# Tuning an antibody against a YozE SAM-like domain

The target is a YozE SAM-like domain-containing protein from Bacteroidota, and the sequence here may be just one domain of it. Its binding site is mostly helical, with an acidic stretch alongside lysines and a tryptophan.

Target sequence: MDSIVEVLNSIKQRPAMYIGRDSISCLKAFLDGWYFRNPTGVVDTDVMNKFQDWTEKKYSTKSSKSWSDILLYNSQDESKALELFFKDFDEFIDNHKLDG

Starting antibody Fv: VH: EVQLQQSGAELVKPGASVKLSCTSSGFSDSSPSIQWVKQRPEEGLEWIGRINILTRTIKYDPKFQGKATITVDTSSNTAYLQLNSLTSEDTALYYCTRLEFLEDGEQAYWGQGTLVTVSA VL: DIQMTQSPASLSASVGETVTITCRASGNIAEFLSWFQQKQGKSPQLLVYSASNLVDGVPSRFSGSGSGTQYSLKINSLQPEDFGTYYCQHTIEFPRTFGGGTKLEIK

Here is the predicted structure of the unmutated complex.
Amino acid sequence: MDSIVEVLNSIKQRPAMYIGRDSISCLKAFLDGWYFRNPTGVVDTDVMNKFQDWTEKKYSTKSSKSWSDILLYNSQDESKALELFFKDFDEFIDNHKLDG
Amino acid sequence: EVQLQQSGAELVKPGASVKLSCTSSGFSDSSPSIQWVKQRPEEGLEWIGRINILTRTIKYDPKFQGKATITVDTSSNTAYLQLNSLTSEDTALYYCTRLEFLEDGEQAYWGQGTLVTVSA
Amino acid sequence: DIQMTQSPASLSASVGETVTITCRASGNIAEFLSWFQQKQGKSPQLLVYSASNLVDGVPSRFSGSGSGTQYSLKINSLQPEDFGTYYCQHTIEFPRTFGGGTKLEIK
Repeated sequence: MDSIVEVLNSIKQRPAMYIGRDSISCLKAFLDGWYFRNPTGVVDTDVMNKFQDWTEKKYSTKSSKSWSDILLYNSQDESKALELFFKDFDEFIDNHKLDG
Repeated sequence: EVQLQQSGAELVKPGASVKLSCTSSGFSDSSPSIQWVKQRPEEGLEWIGRINILTRTIKYDPKFQGKATITVDTSSNTAYLQLNSLTSEDTALYYCTRLEFLEDGEQAYWGQGTLVTVSA
Repeated sequence: DIQMTQSPASLSASVGETVTITCRASGNIAEFLSWFQQKQGKSPQLLVYSASNLVDGVPSRFSGSGSGTQYSLKINSLQPEDFGTYYCQHTIEFPRTFGGGTKLEIK
């Protein structure tokens, strides 16, 4: 898989298979490692930067915190933050240009 | 020549079901979300739900859970809205709508609407 | 779910006047708000997205503003073609609810 959107869809279906447990911190680490492995081969790299901007806007934060830390702070639970991530990403993906 | 073409008007009896169609043409791959909106005569707009064909996810307003079913046939670029157990409250104009993202902005396209009339 | 309260429900104005339509959200929508115009017998058309960005081709006499839970659409120097019904809609989360509409009529 060379699309972040496709990878996220796969993780959503089977979190334990890809990230070991229902944890937003595990998701963030997985995506960072997946990107690091082949950064030039990822076709939609801008999507997570746009999601970061969207998340900062939605939660009215101007901190240097990542989208994962923002959602974890607002959920106070790793599993609930992961659920919130997939809800937020689903809304976000409708409202932004997807082609990089 | 981006457009959404909706199926023709329906006259149906209470308790029946109807399936409305919305065919897309000229859209880029940039926004795969197709939404449905209800407008009863002399009333406002109500968001029914949407399907994102890239993520294959469907969302409904809770008030339409069980009333509406959204599906898509990607081979024909056609989305469908099925309405079940029709009552007079379902008499309305039903729109499909879809965004298109441009370099410096966005545009919305709406179908012409399909009138559904539920009459005994 | 976030509810949108739109006011006024109807508004009469003369050509050349300036009008303002407002929407209040029941929770923060962080400028994830669109404005639509619907002329009699026609489909809605998007005027403004992201609270303040005009759709290409929309006259500059239209402007959107606001933040948090309070948003406005202003129409300067009304023209005959501006009469119709205006709706706001938030897009911050599902369901993407509309305001109740504002019918703008010629005085």

Numbering is sequential along each chain. Binder residues are marked heavy or light, and all others belong to the target. The structures and outcomes below are computed predictions, and real binding may differ. Each candidate is built on the reference, the best design so far, and its mutations carry forward only if it improves on that design.

## Light F32→R

Light F32, in CDR-L1, rests against target W54, K57 and K58. Is the arginine candidate predicted to bind more tightly or more loosely than the reference?

Far more loosely. No reliable pose emerges, plausibly because a positive charge replaces a hydrophobic ring beside two lysines.

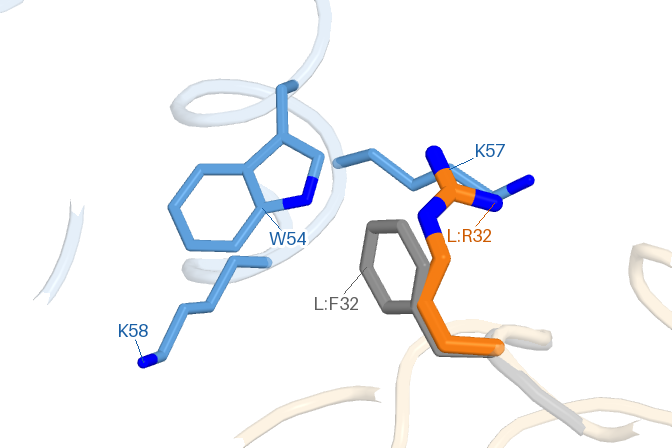
Light F32→R is overlaid on the reference pose, with the old side chain gray, the new one orange, and target W54, K57 and K58 blue. These views use one predicted model apiece and draw its polar contacts as dashes; a bond that most other predictions lack is treated as absent in the text.

## Heavy S31→T

Heavy S31, in CDR-H1, has no stable target contact. With threonine here, would predicted binding get stronger?

No, it would stay about the same. Threonine only grazes H96 and K97, probably too peripherally to matter. Heavy R56 gains a salt bridge to E6 without evident benefit.

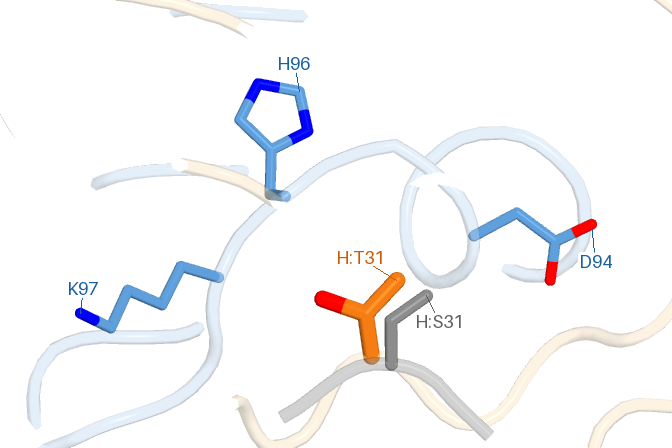
Heavy S31→T is shown with target D94, H96 and K97.

## Heavy T57→S and light E93→D

Heavy T57 in CDR-H2 hydrogen-bonds to D90, while light E93 in CDR-L3 brushes K58 and E91. Is shortening both expected to hold the target more firmly?

Yes, more firmly, and this becomes the reference. Serine keeps the D90 bond, and aspartate lightly touches K58, K87 and E91. These similar contacts neither explain the gain nor show which mutation supplies it.

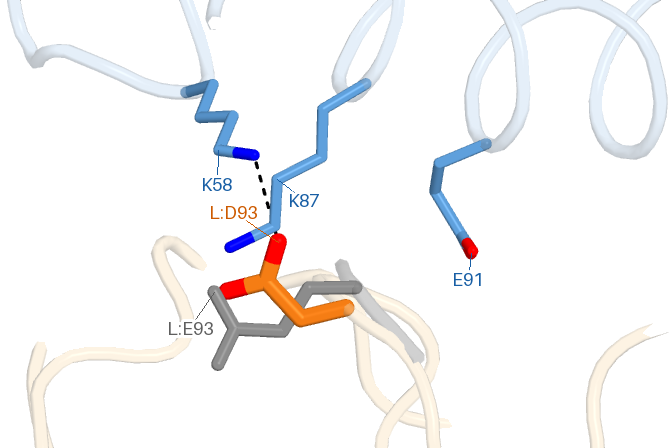
Light E93→D is shown with target K58, K87 and E91.

## Light R96→Y

Light R96, in CDR-L3, forms salt bridges with E91 and D94. Does predicted binding go up, down or stay flat with tyrosine?

Up, and the mutation is kept. Tyrosine lies against both acids and hydrogen-bonds to D94, while the heavy L54 backbone gains a bond to N9. A ring with a hydroxyl may fit here better than a flexible positive side chain.

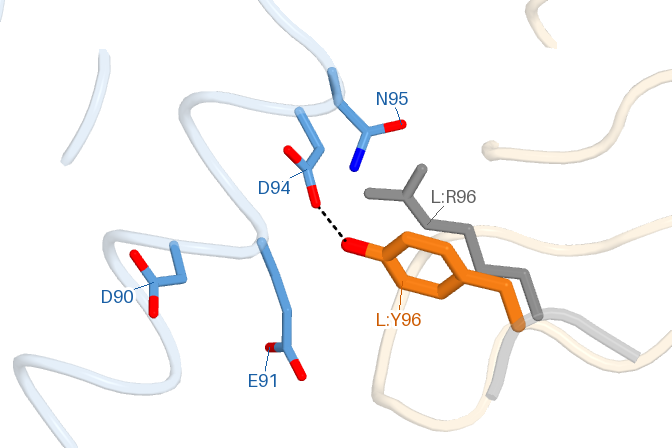
Light R96→Y is shown with target D90, E91, D94 and N95.

## Heavy S57→Y and light D93→K

Heavy S57 hydrogen-bonds to D90. Light D93 now forms salt bridges with K58 and K87, though it also sits near acidic D88 and E91. Where should this candidate rank in predicted binding?

Below the reference. Tyrosine leans on K12 and D90 without the hydrogen bond, and lysine makes only glancing contacts. Either loss of polar pairing could be responsible.

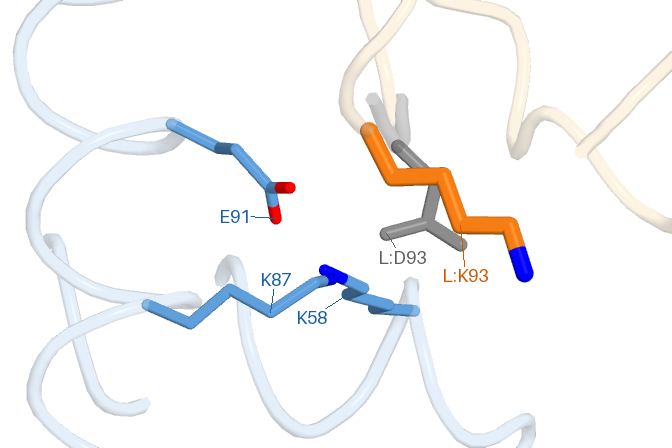
Light D93→K is shown with target K58, K87 and E91.

## Heavy L99→S

Heavy L99, in CDR-H3, just reaches D94. Does serine make a tighter or a looser predicted binder?

Neither; it roughly matches the reference. Serine has no lasting target contact, suggesting that leucine's touch contributes little.

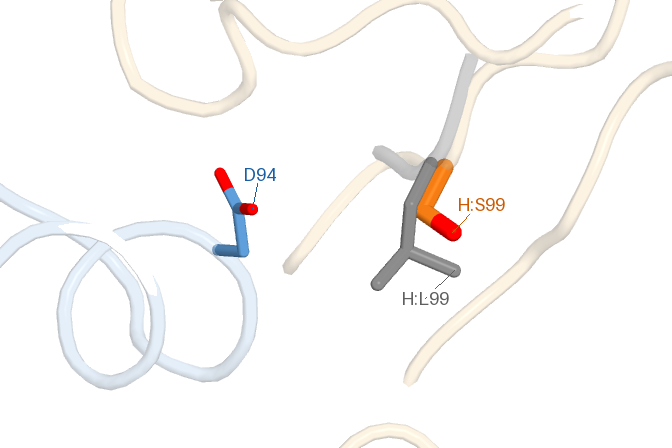
Heavy L99→S is shown with target D94.

## Heavy F101→V

Heavy F101, in CDR-H3, lies across D94, N95, H96 and K97. If the binder carried valine, would modelled binding strengthen?

No, it would weaken greatly. Valine reaches only H96 and K97, and several CDR-H2 contacts disappear. The broad ring probably helps seat the heavy chain.

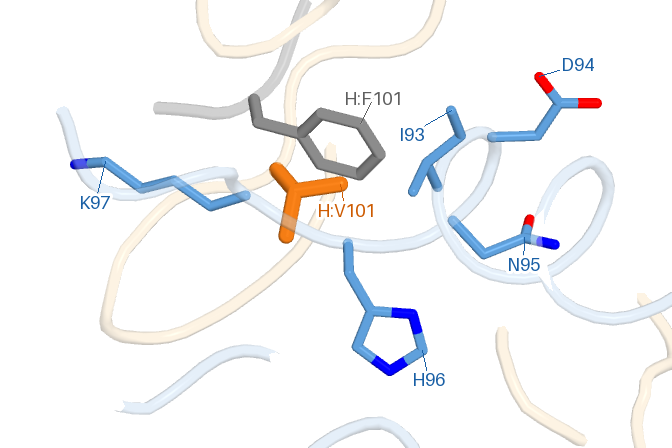
Heavy F101→V is shown with target I93 through K97.

## Light N28→Q and light D93→N

Light N28, in CDR-L1, hydrogen-bonds to S60 and the K57 backbone, while light D93 pairs with K58 and K87. Do these mutations leave the target more firmly bound in the prediction?

No, less firmly. The longer glutamine merely skims S60, and neutral asparagine loses the salt bridges. Both changes plausibly contribute.

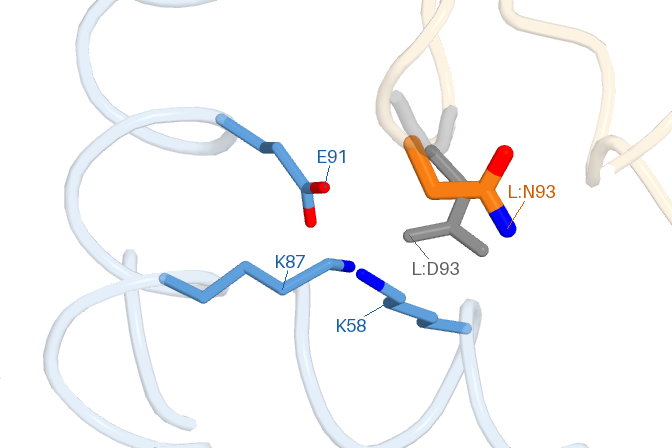
Light D93→N is shown with target K58, K87 and E91.

## Heavy R56→Y

Heavy R56, in CDR-H2, grazes Q13. Up, down or flat: computed binding with tyrosine?

Flat. Tyrosine finds no steady partner, and neighbouring contacts rearrange without clear cost. This side chain appears peripheral.

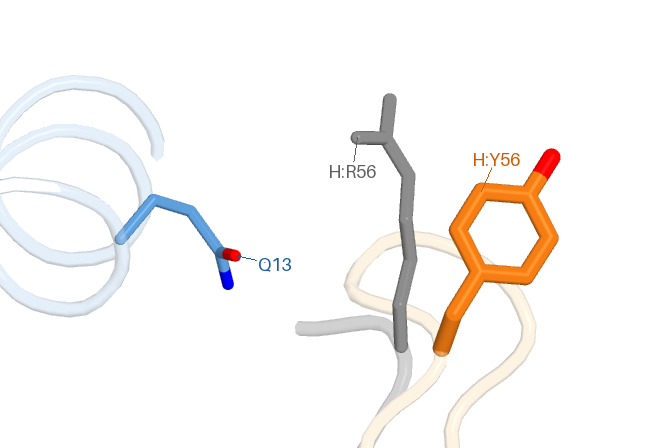
Heavy R56→Y is shown with target Q13.

## Light F94→Y

Light F94, in CDR-L3, sits against K87, D90 and E91, with its backbone hydrogen-bonded to E91. How should the tyrosine candidate rank in expected binding?

Below the reference. Tyrosine hydrogen-bonds to D94 and N95, but the pose shifts and the ring leaves K87 and D90. Heavy R50 also loses its bond to the D90 backbone. Satisfying the hydroxyl may cost more than it returns.

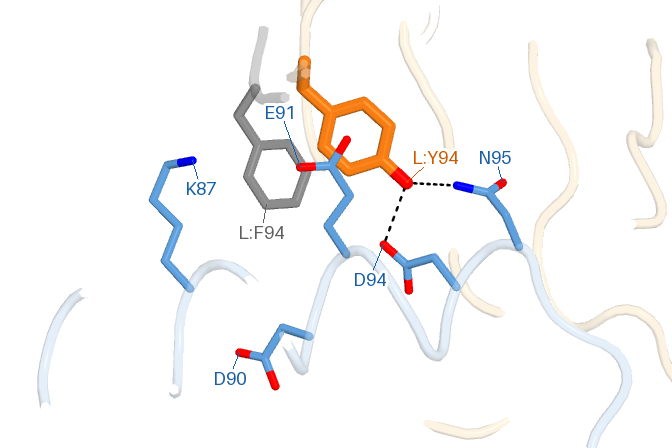
Light F94→Y is shown with target K87, D90, E91, D94 and N95.

## Heavy N52→D and heavy T55→V

Both CDR-H2 residues touch I93; heavy N52 hydrogen-bonds to D94 and heavy T55 to D90. Is this candidate predicted to be a tighter or a looser binder?

Much looser, with no dependable pose. Aspartate may be repelled by D94, and valine cannot keep the D90 bond, but this pair does not separate the effects.

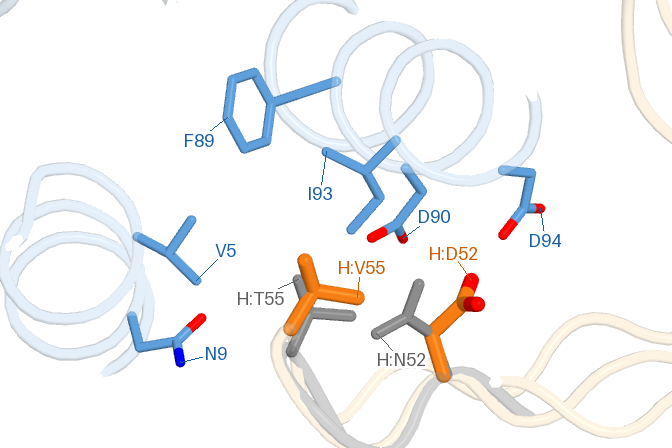
Heavy N52→D and heavy T55→V are overlaid on the reference pose near target F89, D90, I93 and D94.

## Heavy T55→V and light F32→I

Heavy T55 contacts D90 and I93, while light F32 now rests on W54, N95 and H96. Would these two aliphatic replacements strengthen predicted binding?

Yes, and both carry forward. Valine nestles against F89 and I93, and isoleucine keeps the W54 contact. Better hydrophobic matching is plausible, though neither mutation earns sole credit. Valine's presence here makes heavy N52→D the likelier problem in the previous candidate.

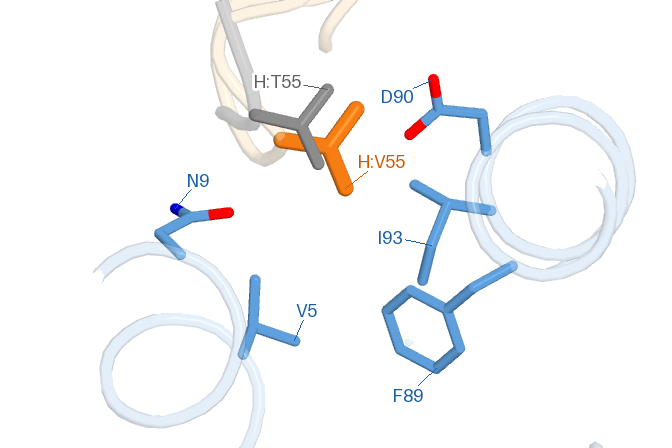
Heavy T55→V is shown with target V5, N9, F89, D90 and I93.

## Light A30→I and light F94→K

Light A30, in CDR-L1, touches K57, and light F94 covers D90 and E91. Is this candidate expected to hold the target more firmly?

No, less firmly. Isoleucine contacts K57 and K58, and lysine forms salt bridges with D90, E91 and D94, yet light N28 and light I92 lose hydrogen bonds. Those losses, or the missing ring, may outweigh the new charge pairs.

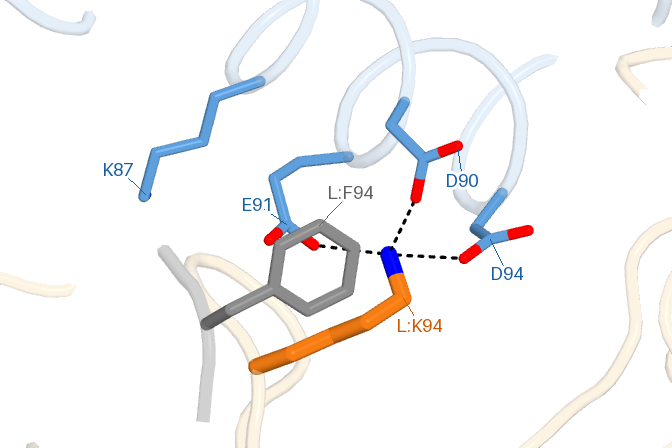
Light F94→K is shown with target K87, D90, E91 and D94.

## Heavy L99→H

Heavy L99 still only brushes D94. Does histidine send predicted binding up, down or leave it flat?

Flat. Like serine, histidine makes no persistent target contact, again suggesting a tolerant position.

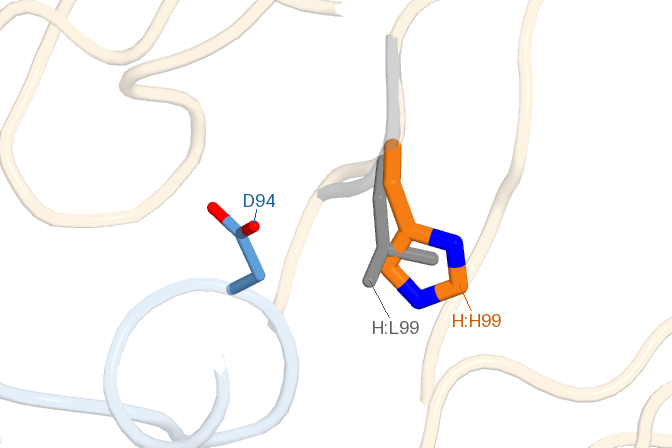
Heavy L99→H is shown with target D94.

## Heavy S33→D and light Y96→W

Heavy S33, in CDR-H1, skims D94. Light Y96 hydrogen-bonds to that residue and lies against it and E91. Where does this candidate rank in modelled binding?

Far below the reference, with no trustworthy pose. An added acid beside D94, a bulkier ring lacking the hydroxyl, or both could disrupt the interface.

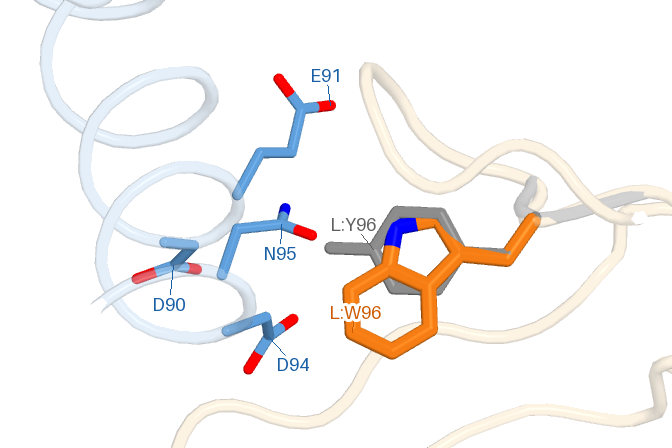
Light Y96→W is overlaid on the reference pose near target D90, E91, D94 and N95.

## Heavy D29→F and light A30→V

Heavy D29, in CDR-H1, has no steady target partner, and light A30 touches K57. Do larger hydrophobic residues make predicted binding tighter or looser?

Neither; it stays about level. Phenylalanine grazes L98 and valine keeps the K57 contact, apparently adding little useful packing.

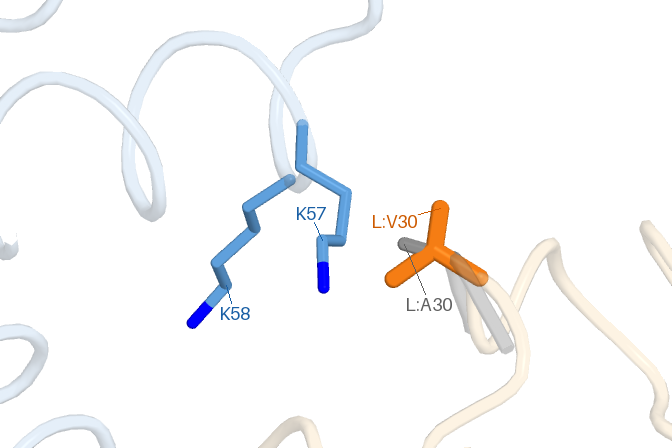
Light A30→V is shown with target K57 and K58.

## Light I92→K and light F94→N

In CDR-L3, light I92 presses against W54 and K58, and light F94 against D90 and E91. Would these polar replacements strengthen computed binding?

No, it would weaken sharply. Lysine touches K58 but loses W54, and asparagine retains only the backbone bond to E91. Lost nonpolar packing at either position is a likely cause.

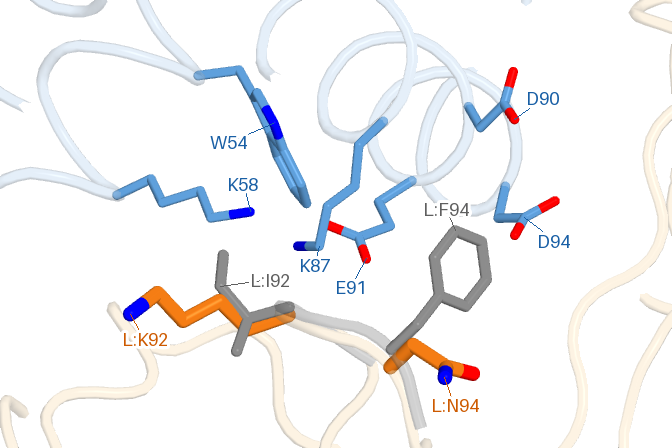
Light I92→K and light F94→N are shown with target W54, K58, D90 and E91.

## Heavy R50→H and light I92→G

Heavy R50, in CDR-H2, forms a salt bridge with D94, while light I92 meets W54 and K58. Is the target predicted to be held more firmly after these mutations?

No, far less firmly, and no reliable pose is found. Histidine is shorter and mostly neutral, and glycine offers no side chain, so either mutation could remove an anchor.

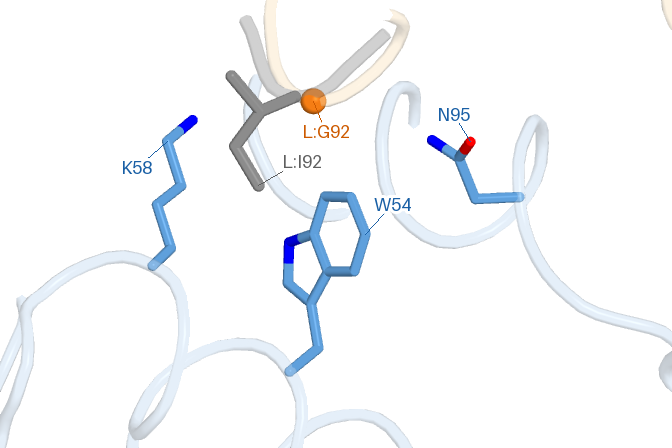
Light I92→G is overlaid on the reference pose near target W54, K58 and N95.

## The resulting design

The best design carries heavy T55→V and T57→S with light F32→I, E93→D and R96→Y. Its predicted binding is far better than the start's, and its interface is modelled with confidence.

Final sequence: VH: EVQLQQSGAELVKPGASVKLSCTSSGFSDSSPSIQWVKQRPEEGLEWIGRINILVRSIKYDPKFQGKATITVDTSSNTAYLQLNSLTSEDTALYYCTRLEFLEDGEQAYWGQGTLVTVSA VL: DIQMTQSPASLSASVGETVTITCRASGNIAEILSWFQQKQGKSPQLLVYSASNLVDGVPSRFSGSGSGTQYSLKINSLQPEDFGTYYCQHTIDFPYTFGGGTKLEIK

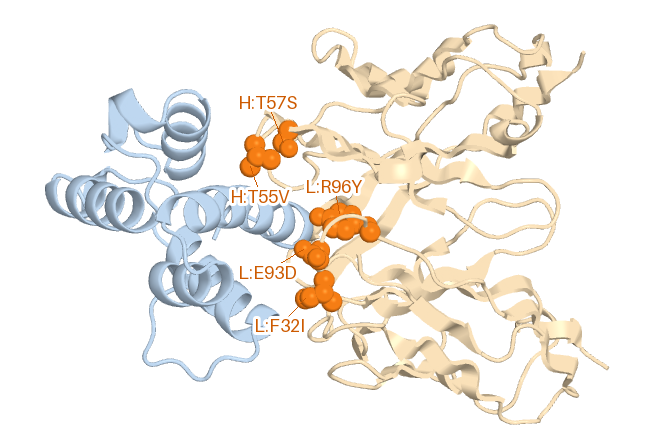
The whole complex shows the target in pale blue and the binder in pale orange, with side chains that differ from the start as orange spheres.

## What this target wants

Around target D94, the predictions favor a positive partner at heavy R50 and neutral hydrogen bonders at heavy N52 and light Y96. Small, polar heavy S57 serves D90. They favor phenylalanine at light 94, over D90 and E91, and at heavy 101, across N95 to K97.

The favored design also places aliphatic side chains on hydrophobic patches: heavy V55 on F89 and I93, and light I32 and I92 on W54. Acidic light D93 pairs with K58 and K87, and light N28 bonds to K57 and S60. Most of these preferences come from paired mutations and are correspondingly less certain.

The predictions argue against new acids beside D94, positive charges at light 32, 92 or 93, a small residue at heavy 101, and polar replacements for light F94, even those that add bonds. The substitutions tried at heavy 29, 31, 56 and 99 make little predicted difference.